# Shaping a minibinder against Hcp

The target is Hcp, the tube protein of the type VI secretion system: MAIDIYLKVEGTTGESQDSNHKGWTDVLSFNWGASQPGNMAVGGGGGSGKVNFNDLRVKALIDKSTAAILKYCSSGKHVSKVELSVCKAGGNQIEYTKIVLEDVLVTATDFNGVGQGDTIVVDYAFQASKVSTSYWEQSASGTKGAESKAGWDIKQNKES

The starting binder is an 82-residue miniprotein: SEDEEDVEILSPRTQRLVARAIRIRLRRNRPKLAYELFQAFLELARDFNDRDFARFLEEEYEEAMREYRERRRRSGGGGDDQ

Modelled complex:
Amino acid sequence: MAIDIYLKVEGTTGESQDSNHKGWTDVLSFNWGASQPGNMAVGGGGGSGKVNFNDLRVKALIDKSTAAILKYCSSGKHVSKVELSVCKAGGNQIEYTKIVLEDVLVTATDFNGVGQGDTIVVDYAFQASKVSTSYWEQSASGTKGAESKAGWDIKQNKES
Amino acid sequence: SEDEEDVEILSPRTQRLVARAIRIRLRRNRPKLAYELFQAFLELARDFNDRDFARFLEEEYEEAMREYRERRRRSGGGGDDQ
């Protein structure tokens, strides 16, 4: 399945030309996940009681938003919201996953040139106080279906 | 010292990657995007008082625009067999 990925860092404007994400930033790939340390050796159950989230890491094409994102990274000032939109590519582009981060620290901006090519990639890393994810089922008609949503307030270690 | 030293916010290699990104936009006949990218990083350099980076960007942009305009004149001039 081919996918299209877009990033919006609140307060910045990128160069994406996608009709549904104009002014967002084009993303090549992302990595994000959660883990909870296990304690099965003690007996009586798993889980240590605190979920760990990795930073959201994206490989994005350099664009005019990069300077602003780097400024946030260098200053340590928090961004109120960062959104990652994942869509099915093709003639009927449908968003099926969205990750929303709130109260966000930009923890990395790494510039990469790839060989002698025309592609310059910037790796961004984001750490948030709150995260939420949305999934939309794909209807038979090719439209967004039912939403499944989950959220977590990492700072308070509780579901939100 | 207090506030008199310049700051180097990006390595020289990274500065060259930014300049390459600007030139790529010009090679693709996107001069407005090239200007916008140049201005975004020039403002960053000035905000951090990185005078060497600001000077580098200005010099690279001026040279890149000179080359771009030259290419456009040759393409529009016809009869040029260079």
């Amino acid at each position: 399945m081919a996918i299209d990925i877009y990033l919006k860092v609140e307060g910045t404007t990128g160069e994406s030309q996608d009709s549904n994400h104009k002014g967002w930033t084009d993303v090549l790939s992302f990595n994000w996940g959660a883990s909870q340390p296990g304690n099965m050796a003690v007996g009586g159950g798993g889980g240590s009681g605190k979920v760990n989230f990795n930073d959201l890491r994206v490989k994005a094409l350099i664009d005019k938003s990069t300077a602003a994102i780097l400024k946030y990274c260098s200053s340590g000032k928090h961004v109120s919201k960062v959104e990652l939109s994942v869509c099915k590519a093709g003639g009927n582009q449908i968003e099926y996953t969205k990750i929303v981060l709130e109260d966000v620290l930009v923890t990395a901006t790494d510039f990469n040139g790839v060989g002698q090519g025309d592609t310059i990639v910037v790796d961004y890393a984001f750490q948030a106080s709150k995260v939420s994810t949305s999934y939309w089922e794909q209807s038979a008609s090719g439209t967004k279906g039912a939403e499944s949503k989950a959220g977590w307030d990492i700072k308070q270690n509780k579901e939100s | 010292s207090e506030d008199e030293e310049d700051v180097e916010i990006l390595s020289p290699r990274t500065q060259r990657l930014v300049a390459r990104a600007i030139r790529i936009r010009l090679r693709r006949n996107r001069p407005k995007l090239a200007y916008e990218l140049f201005q975004a990083f020039l403002e960053l350099a000035r905000d951090f008082n990185d005078r060497d980076f600001a000077r580098f960007l200005e010099e690279e942009y001026e040279e890149a625009m000179r080359e771009y305009r030259e290419r456009r004149r040759r393409s529009g001039g016809g009869g040029d067999d260079q």

The site on Hcp includes helical residues between Lys64 and Ser75, strand residues Phe111 to Val114 and Ile120, and loop residues such as Glu15, Ile62, Asp63 and Asp118. The binder meets it mainly with its first two helices.

All structures and binding outcomes here are computed, and none is measured. Each design is compared with its parent, the best design so far. Every change is made in the binder.

## Design 1: p.Leu37Phe

With p.Leu37Phe, in helix 2, predicted affinity rises. Leucine rests against Hcp Asp63, whereas phenylalanine also reaches Ile62 and Lys64, although binder Phe41 gives up its own contact with Ile62. The broad ring probably covers this stretch of the target more fully. This design becomes the parent.

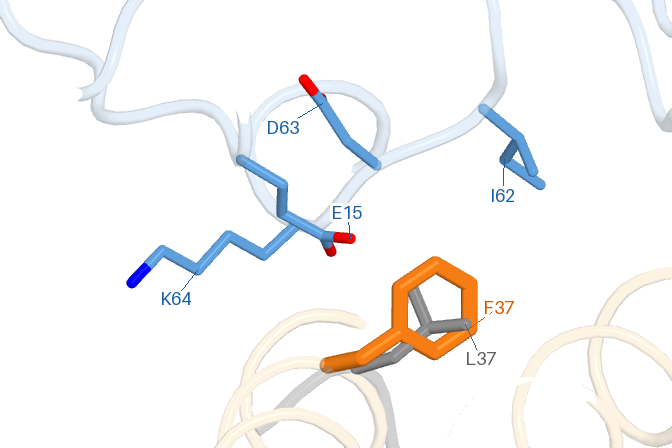
The p.Leu37Phe change beside Hcp Glu15, Ile62, Asp63 and Lys64, with the old side chain gray, the new one orange and target residues blue. In every panel, a dashed line is a polar contact in that particular model; a bond that most other predictions lack is treated as absent in the text.

## Design 2: p.Asp47Glu

The change p.Asp47Glu leaves predicted binding about level. Both acids lie against Hcp Lys71 from helix 2 and form a salt bridge with it, so the extra methylene seems to add nothing. The parent stays.

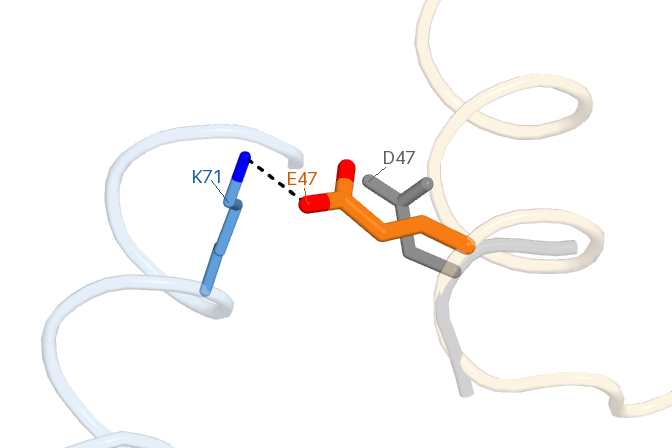
The p.Asp47Glu change with Hcp Lys71.

## Design 3: p.Leu17Glu, p.Arg20Lys, p.Ala40Asp, p.Phe41Met

Together these changes come out far behind in the prediction. No reliable binding pose emerges, so only the old contacts can guide us. In the parent, Leu17 touches Hcp Gly113, Arg20 hydrogen-bonds to the Gly117 backbone, Ala40 sits against Lys64, and Phe41 covers Thr66, Ala67 and Phe111. Putting acids at nonpolar contacts while removing a ring is plausibly costly, but the blame cannot be divided.

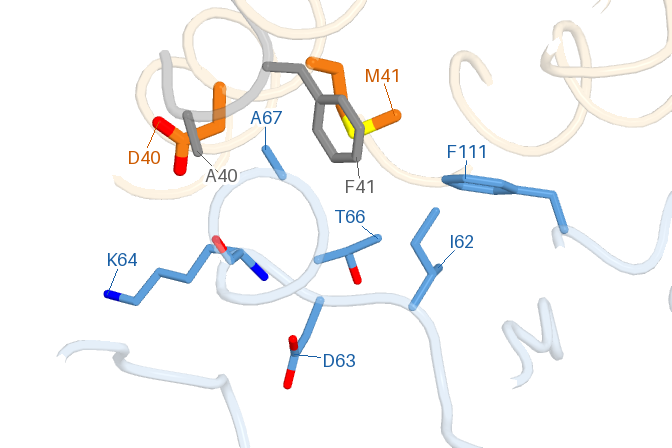
The p.Phe41Met and p.Ala40Asp changes near Hcp Lys64, Thr66, Ala67 and Phe111.

## Design 4: p.Glu59Arg

For p.Glu59Arg, the prediction hardly moves. Position 59 is in helix 3, and neither side chain makes a lasting contact with Hcp, which probably explains why a charge reversal is tolerated. The binder keeps Glu59.

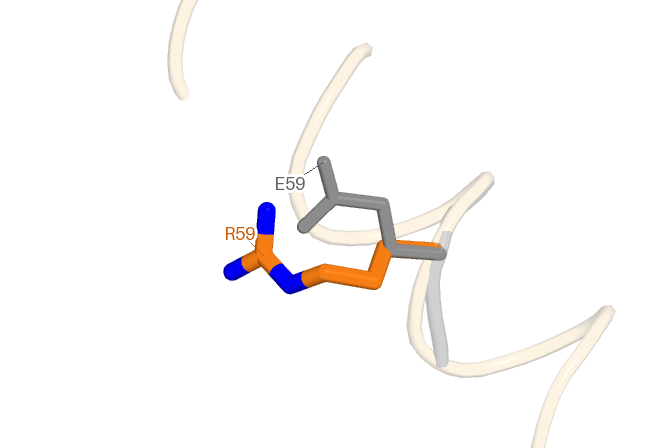
The p.Glu59Arg change, with no target residue near enough to draw.

## Design 5: p.Ile9Val

Making p.Ile9Val is expected neither to help nor to hurt. In the loop before helix 1, isoleucine only grazes Hcp Leu70, while the smaller valine settles against it. This peripheral contact appears to count for little, and Ile9 stays.

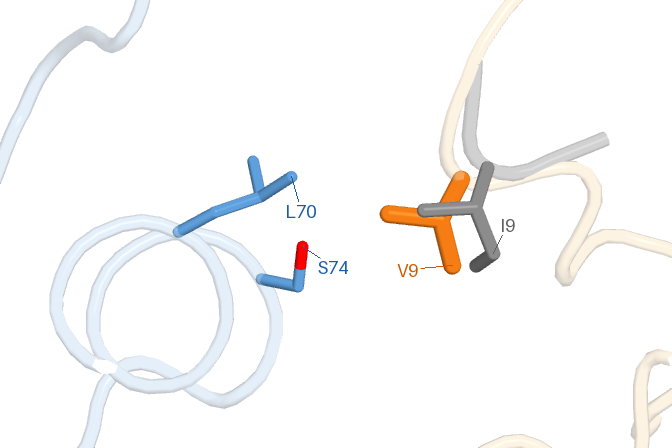
The p.Ile9Val change beside Hcp Leu70 and Ser74.

## Design 6: p.Leu17Phe, p.Ile24Glu, p.Leu33Ile, p.Leu44Asn

This combination is predicted to impair binding severely. Phe17 spreads beyond Hcp Gly113 to Phe111, Asn112 and Ile120, and Ile33 keeps the contact with Glu15. However, Asn44 trades leucine's packing against Ala67, Leu70 and Lys71 for a hydrogen bond to the Ala67 backbone, and Glu24 puts an acid against Asp118.

Binder Arg28 also loses its salt bridge to Asp118, and Arg20 leaves Ile120. Lost nonpolar packing and charge repulsion are both reasonable suspects.

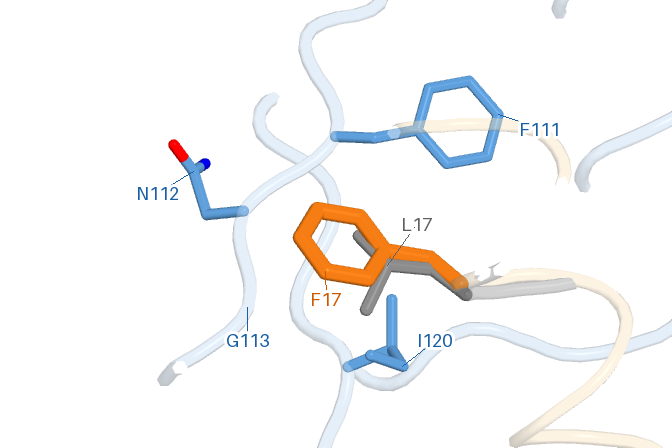
The p.Leu17Phe change with Hcp Phe111, Asn112, Gly113 and Ile120.

## Design 7: p.Leu10Gly, p.Arg20Tyr, p.Arg30Gly, p.Leu33Ala

By the model, this design is less likely to bind than its parent. Gly10 gives up leucine's hold on Hcp Leu70 and Phe111, Ala33 no longer reaches Glu15, and Gly30 loses a faint touch on Gln17. Tyr20 stays against Ile120 but hydrogen-bonds to Asp118 instead of the Gly117 backbone.

Binder Ile9, Arg13 and Arg28 pick up contacts with Leu70, the Phe111 backbone and Asp118, respectively. These apparently fail to make up for the trimmed side chains.

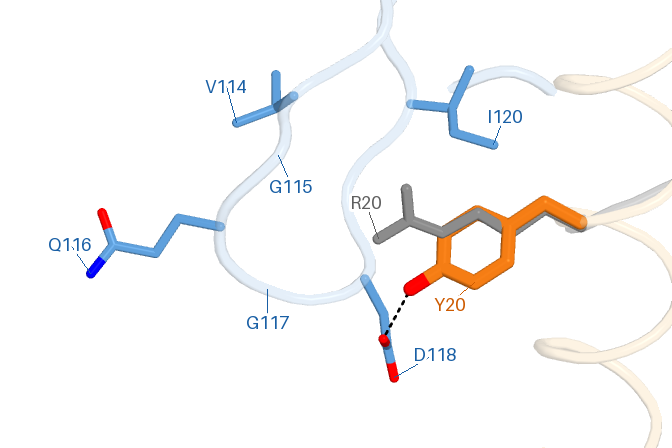
The p.Arg20Tyr change near Hcp Gly117, Asp118 and Ile120.

## Design 8: p.Phe48Tyr

Predicted affinity holds roughly steady with p.Phe48Tyr. Phenylalanine, on helix 2, lies against Hcp Lys71 and Ser74, while tyrosine keeps only Lys71. Either ring seems adequate, and Phe48 remains.

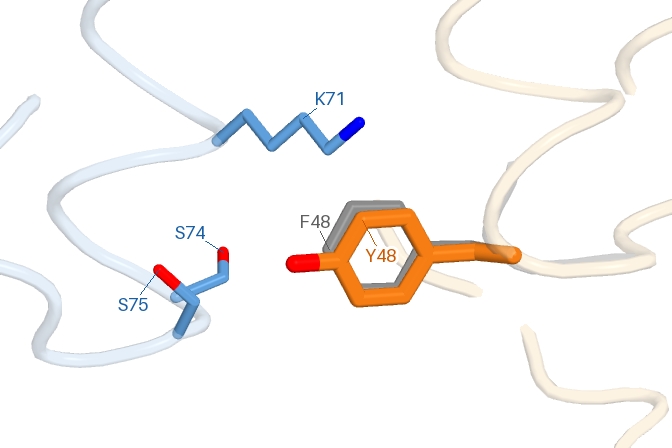
The p.Phe48Tyr change with Hcp Lys71, Ser74 and Ser75.

## Design 9: p.Glu36Asp

Shortening a helix 2 acid with p.Glu36Asp makes no clear difference in the prediction. The salt bridge to Hcp Lys64 survives, perhaps because a flexible lysine can meet either length. The parent stands.

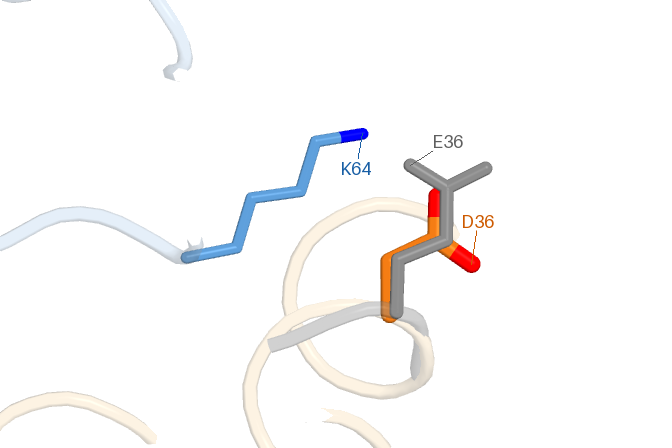
The p.Glu36Asp change with Hcp Lys64.

## Design 10: p.Phe41Trp

The single change p.Phe41Trp is expected to hurt binding. Tryptophan keeps phenylalanine's contacts with Hcp Thr66, Ala67 and Phe111 and adds Leu70, so the contacts alone do not explain the loss. The larger ring may fit awkwardly in a space that suits phenylalanine. Touching more of the target need not improve a design.

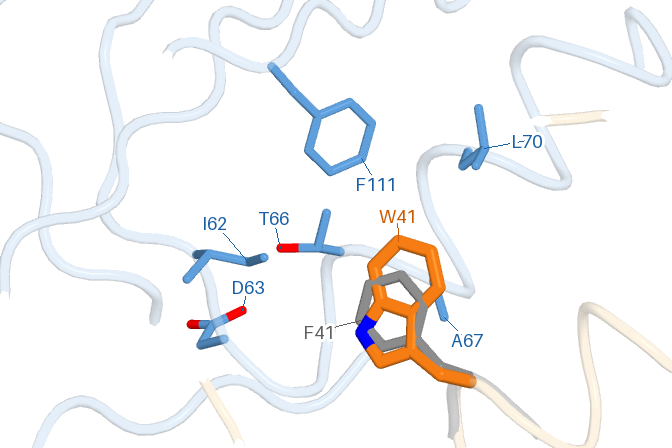
The p.Phe41Trp change among Hcp Thr66, Ala67, Leu70 and Phe111.

## Design 11: p.Asp47Ser

With p.Asp47Ser, the design runs about even with its parent in the prediction. Serine loses the salt bridge to Hcp Lys71 and only brushes that residue. Since aspartate, glutamate and serine fare alike, the bridge probably contributes little, as is common for ion pairs exposed to water. Asp47 is retained.

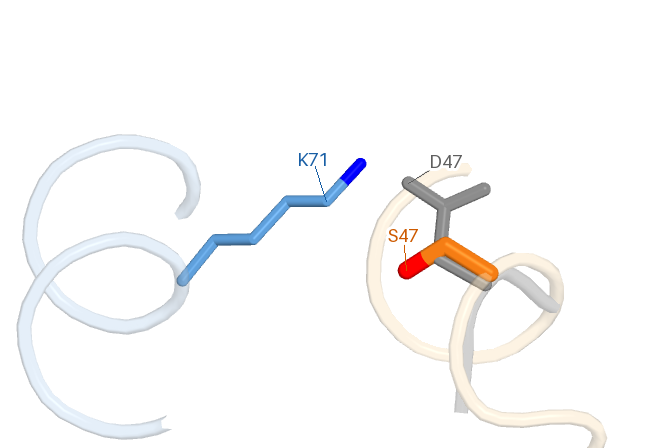
The p.Asp47Ser change with Hcp Lys71.

## Design 12: p.Thr14Ser, p.Asp50Ala, p.Glu62Ala, p.Tyr68His

This set comes out ahead in the prediction. Ser14, in helix 1, lies against Hcp Phe111 as threonine does. Binder position 50, in a loop, and positions 62 and 68, in helix 3, have no stable target contact before or after. The contacts therefore do not explain the gain, and no one change can take the credit. All four join Phe37 in the new parent.

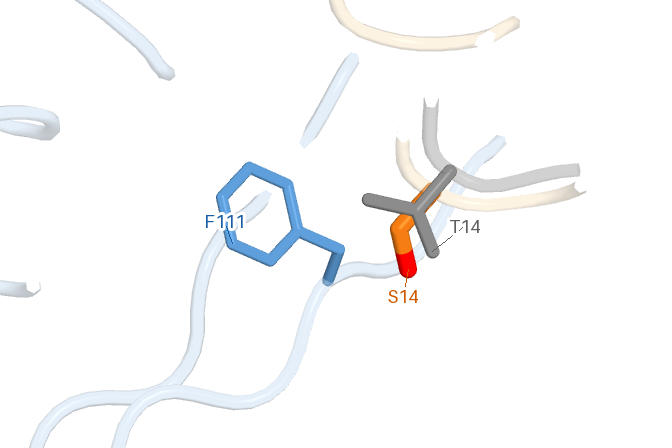
The p.Thr14Ser change with Hcp Phe111.

## Design 13: p.Arg13Ile, p.Leu17Met, p.Arg25Ala, p.Leu33Phe

Predicted affinity falls sharply with these changes, and the model cannot place the binder with confidence. In the parent, Arg13 skims Hcp Phe111 and Gly113, Leu17 covers Phe111 to Gly113 and Ile120, and Leu33 meets Glu15 and Lys64. Arg25 forms a salt bridge with Glu15 and a hydrogen bond to the Ile62 backbone. Alanine can make neither bond, which suggests one cause, though the other changes may contribute.

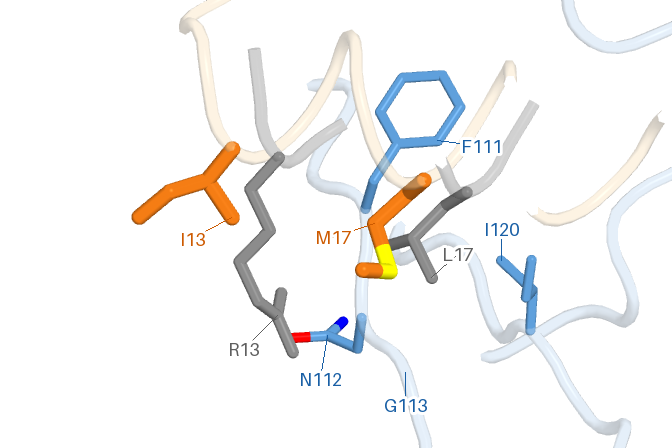
The p.Leu17Met and p.Arg13Ile changes near Hcp Phe111, Asn112, Gly113 and Ile120.

## Design 14: p.Leu10Ile, p.Leu17Ala, p.Arg20Lys, p.Glu36Val

These substitutions are predicted to impair binding. Ile10 preserves the contacts with Hcp Leu70 and Phe111. Lys20 keeps Ile120 and the Gly117 backbone bond and adds a bond to the Gly115 backbone, while binder Val18 moves against Phe111.

Ala17, however, only grazes the strand surface that leucine covers, and Val36 cannot form the salt bridge with Lys64. These losses offer the likeliest explanation, though neither is tested alone.

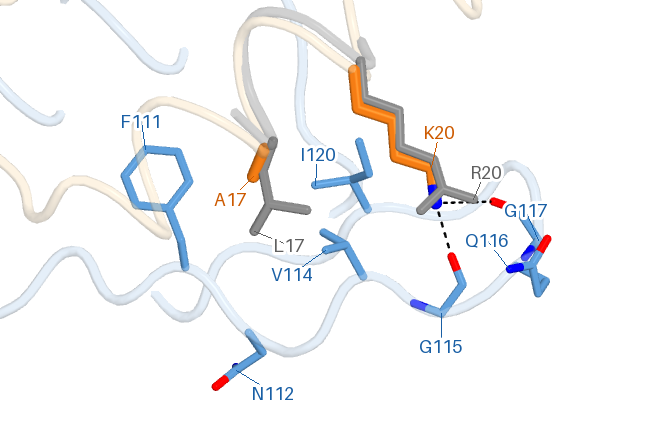
The p.Arg20Lys and p.Leu17Ala changes near Hcp Phe111, Val114, Gly115, Gly117 and Ile120.

## Design 15: p.Arg25Ser, p.Glu36Lys, p.Phe37Leu, p.Ala40Lys

The model makes this design much less likely to bind and finds no dependable pose. Ser25 removes the arginine that links Hcp Glu15 and Ile62, and Leu37 undoes the ring favored in design 1. Glu36, the partner of Hcp Lys64, and Ala40, which lightly touches Lys64 and Ala67, both become lysines. Repulsion from Lys64 may well compound the other losses.

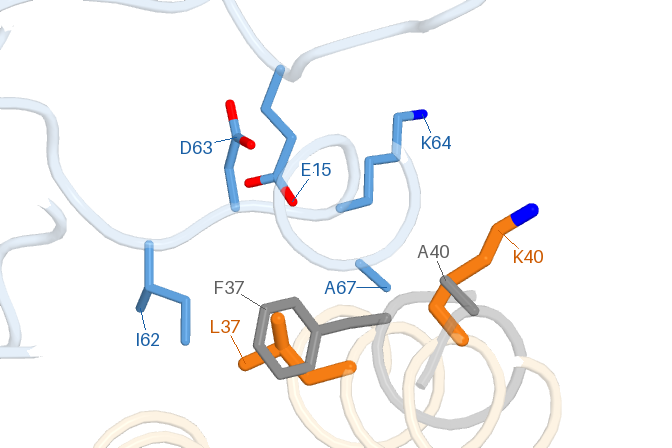
The p.Phe37Leu and p.Ala40Lys changes near Hcp Ile62, Asp63, Lys64 and Ala67.

## Design 16: p.Leu17Phe, p.Arg20Leu, p.Phe37Lys, p.Leu44Tyr

This group lands far behind in the prediction, again without a trustworthy pose. Leu20 cannot make arginine's hydrogen bond to Hcp Gly117, and Lys37 puts a positive charge where a ring lies on Ile62, Asp63 and Lys64. Bulky rings replace the leucines facing the strand surface and the Ala67 to Lys71 stretch. Disturbing both helices at once probably leaves too little of the original fit.

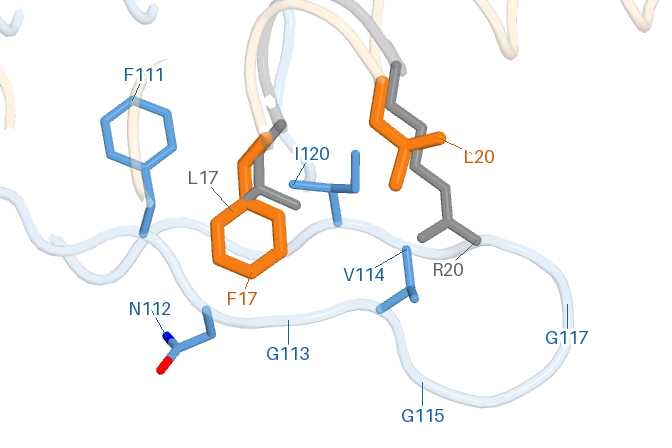
The p.Leu17Phe and p.Arg20Leu changes near Hcp Phe111, Gly113, Gly117 and Ile120.

## Design 17: p.Arg25Tyr, p.Leu33Ile, p.Ala40Gln, p.Phe41His

These changes are expected to hurt binding badly. Tyr25 hydrogen-bonds to Hcp Glu15 but lacks the salt bridge and the bond to Ile62. Ile33 loses Lys64 and scarcely reaches Glu15. Gln40 rests on Ala67, as does His41, which gives up Thr66 and Phe111.

Binder Glu36 and Phe37 also disengage from Lys64, and Phe37 from Asp63. New contacts from Arg13 and Val18 to Phe111, and from Phe48 to Ser75, seem poor compensation for this loosening along helix 2.

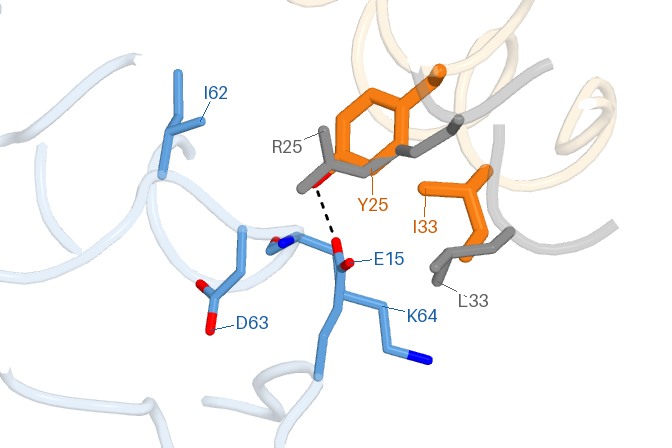
The p.Arg25Tyr and p.Leu33Ile changes near Hcp Glu15, Ile62, Asp63 and Lys64.

## Design 18: p.Ser14Tyr, p.Leu17Tyr, p.Val18Met, p.Phe48Lys

Here predicted affinity falls steeply. Tyr14 and Met18 both lie against Hcp Phe111, but Tyr17 loses Phe111 and Asn112, keeping Gly113 and Ile120. Lys48 exchanges ring packing on Lys71 and Ser74 for a hydrogen bond to Ser74.

Binder Leu10 also leaves Leu70 and Phe111, and Phe37 leaves Lys64. The larger side chains may crowd Phe111 and displace their neighbors, although the lysine could share the blame.

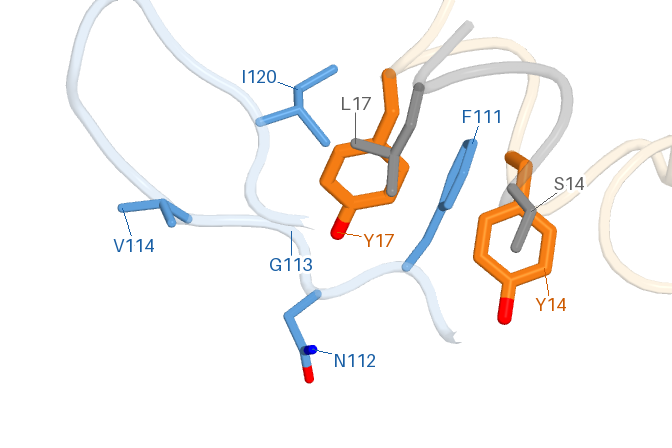
The p.Leu17Tyr and p.Ser14Tyr changes near Hcp Phe111, Asn112, Gly113 and Ile120.

## The resulting binder

The best is design 12, carrying p.Thr14Ser, p.Leu37Phe, p.Asp50Ala, p.Glu62Ala and p.Tyr68His. It comes out far ahead of the start in the prediction, with a confidently modelled interface.

Its sequence is: SEDEEDVEILSPRSQRLVARAIRIRLRRNRPKLAYEFFQAFLELARDFNARDFARFLEEEYAEAMREHRERRRRSGGGGDDQ

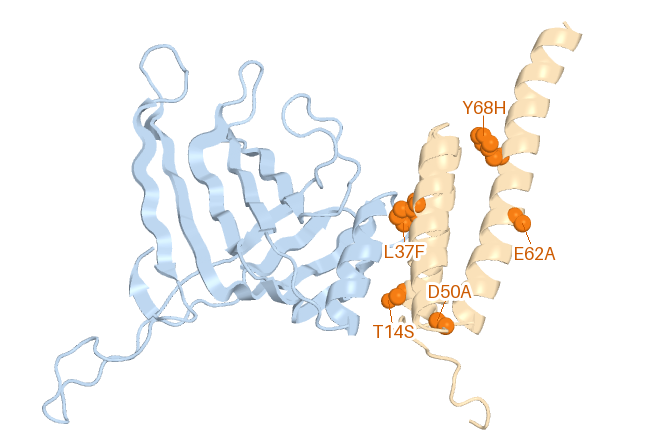
The whole final complex, with Hcp pale blue, the binder pale orange and side chains that differ from the start as orange spheres.

## What Hcp asks of a binder

The predictions favor nonpolar side chains of well-matched size. The clearest evidence comes from single changes: phenylalanine is preferred to leucine at binder position 37, against Hcp Ile62 to Lys64, and to tryptophan at position 41, against Thr66, Ala67 and Phe111. Leucines at 10, 17, 33 and 44 extend this packing, with Ala21 and Ile24 alongside and a small residue at 14. Every tested replacement of those leucines belongs to a design predicted to be worse, though always with other changes.

Among polar contacts, the predictions favor keeping Arg25 for Hcp Glu15 and the Ile62 backbone, and an acid of either length at 36 for Lys64. Arg20 and Arg28 serve the loop at Gly117 and Asp118. The individual worth of these contacts remains an inference. There is more freedom at binder positions 9, 47 and 59, and position 48 accepts phenylalanine or tyrosine.

The modelled results argue against crowding Hcp Phe111, shrinking the packing leucines or making them polar, and placing like charges beside Lys64 or Asp118.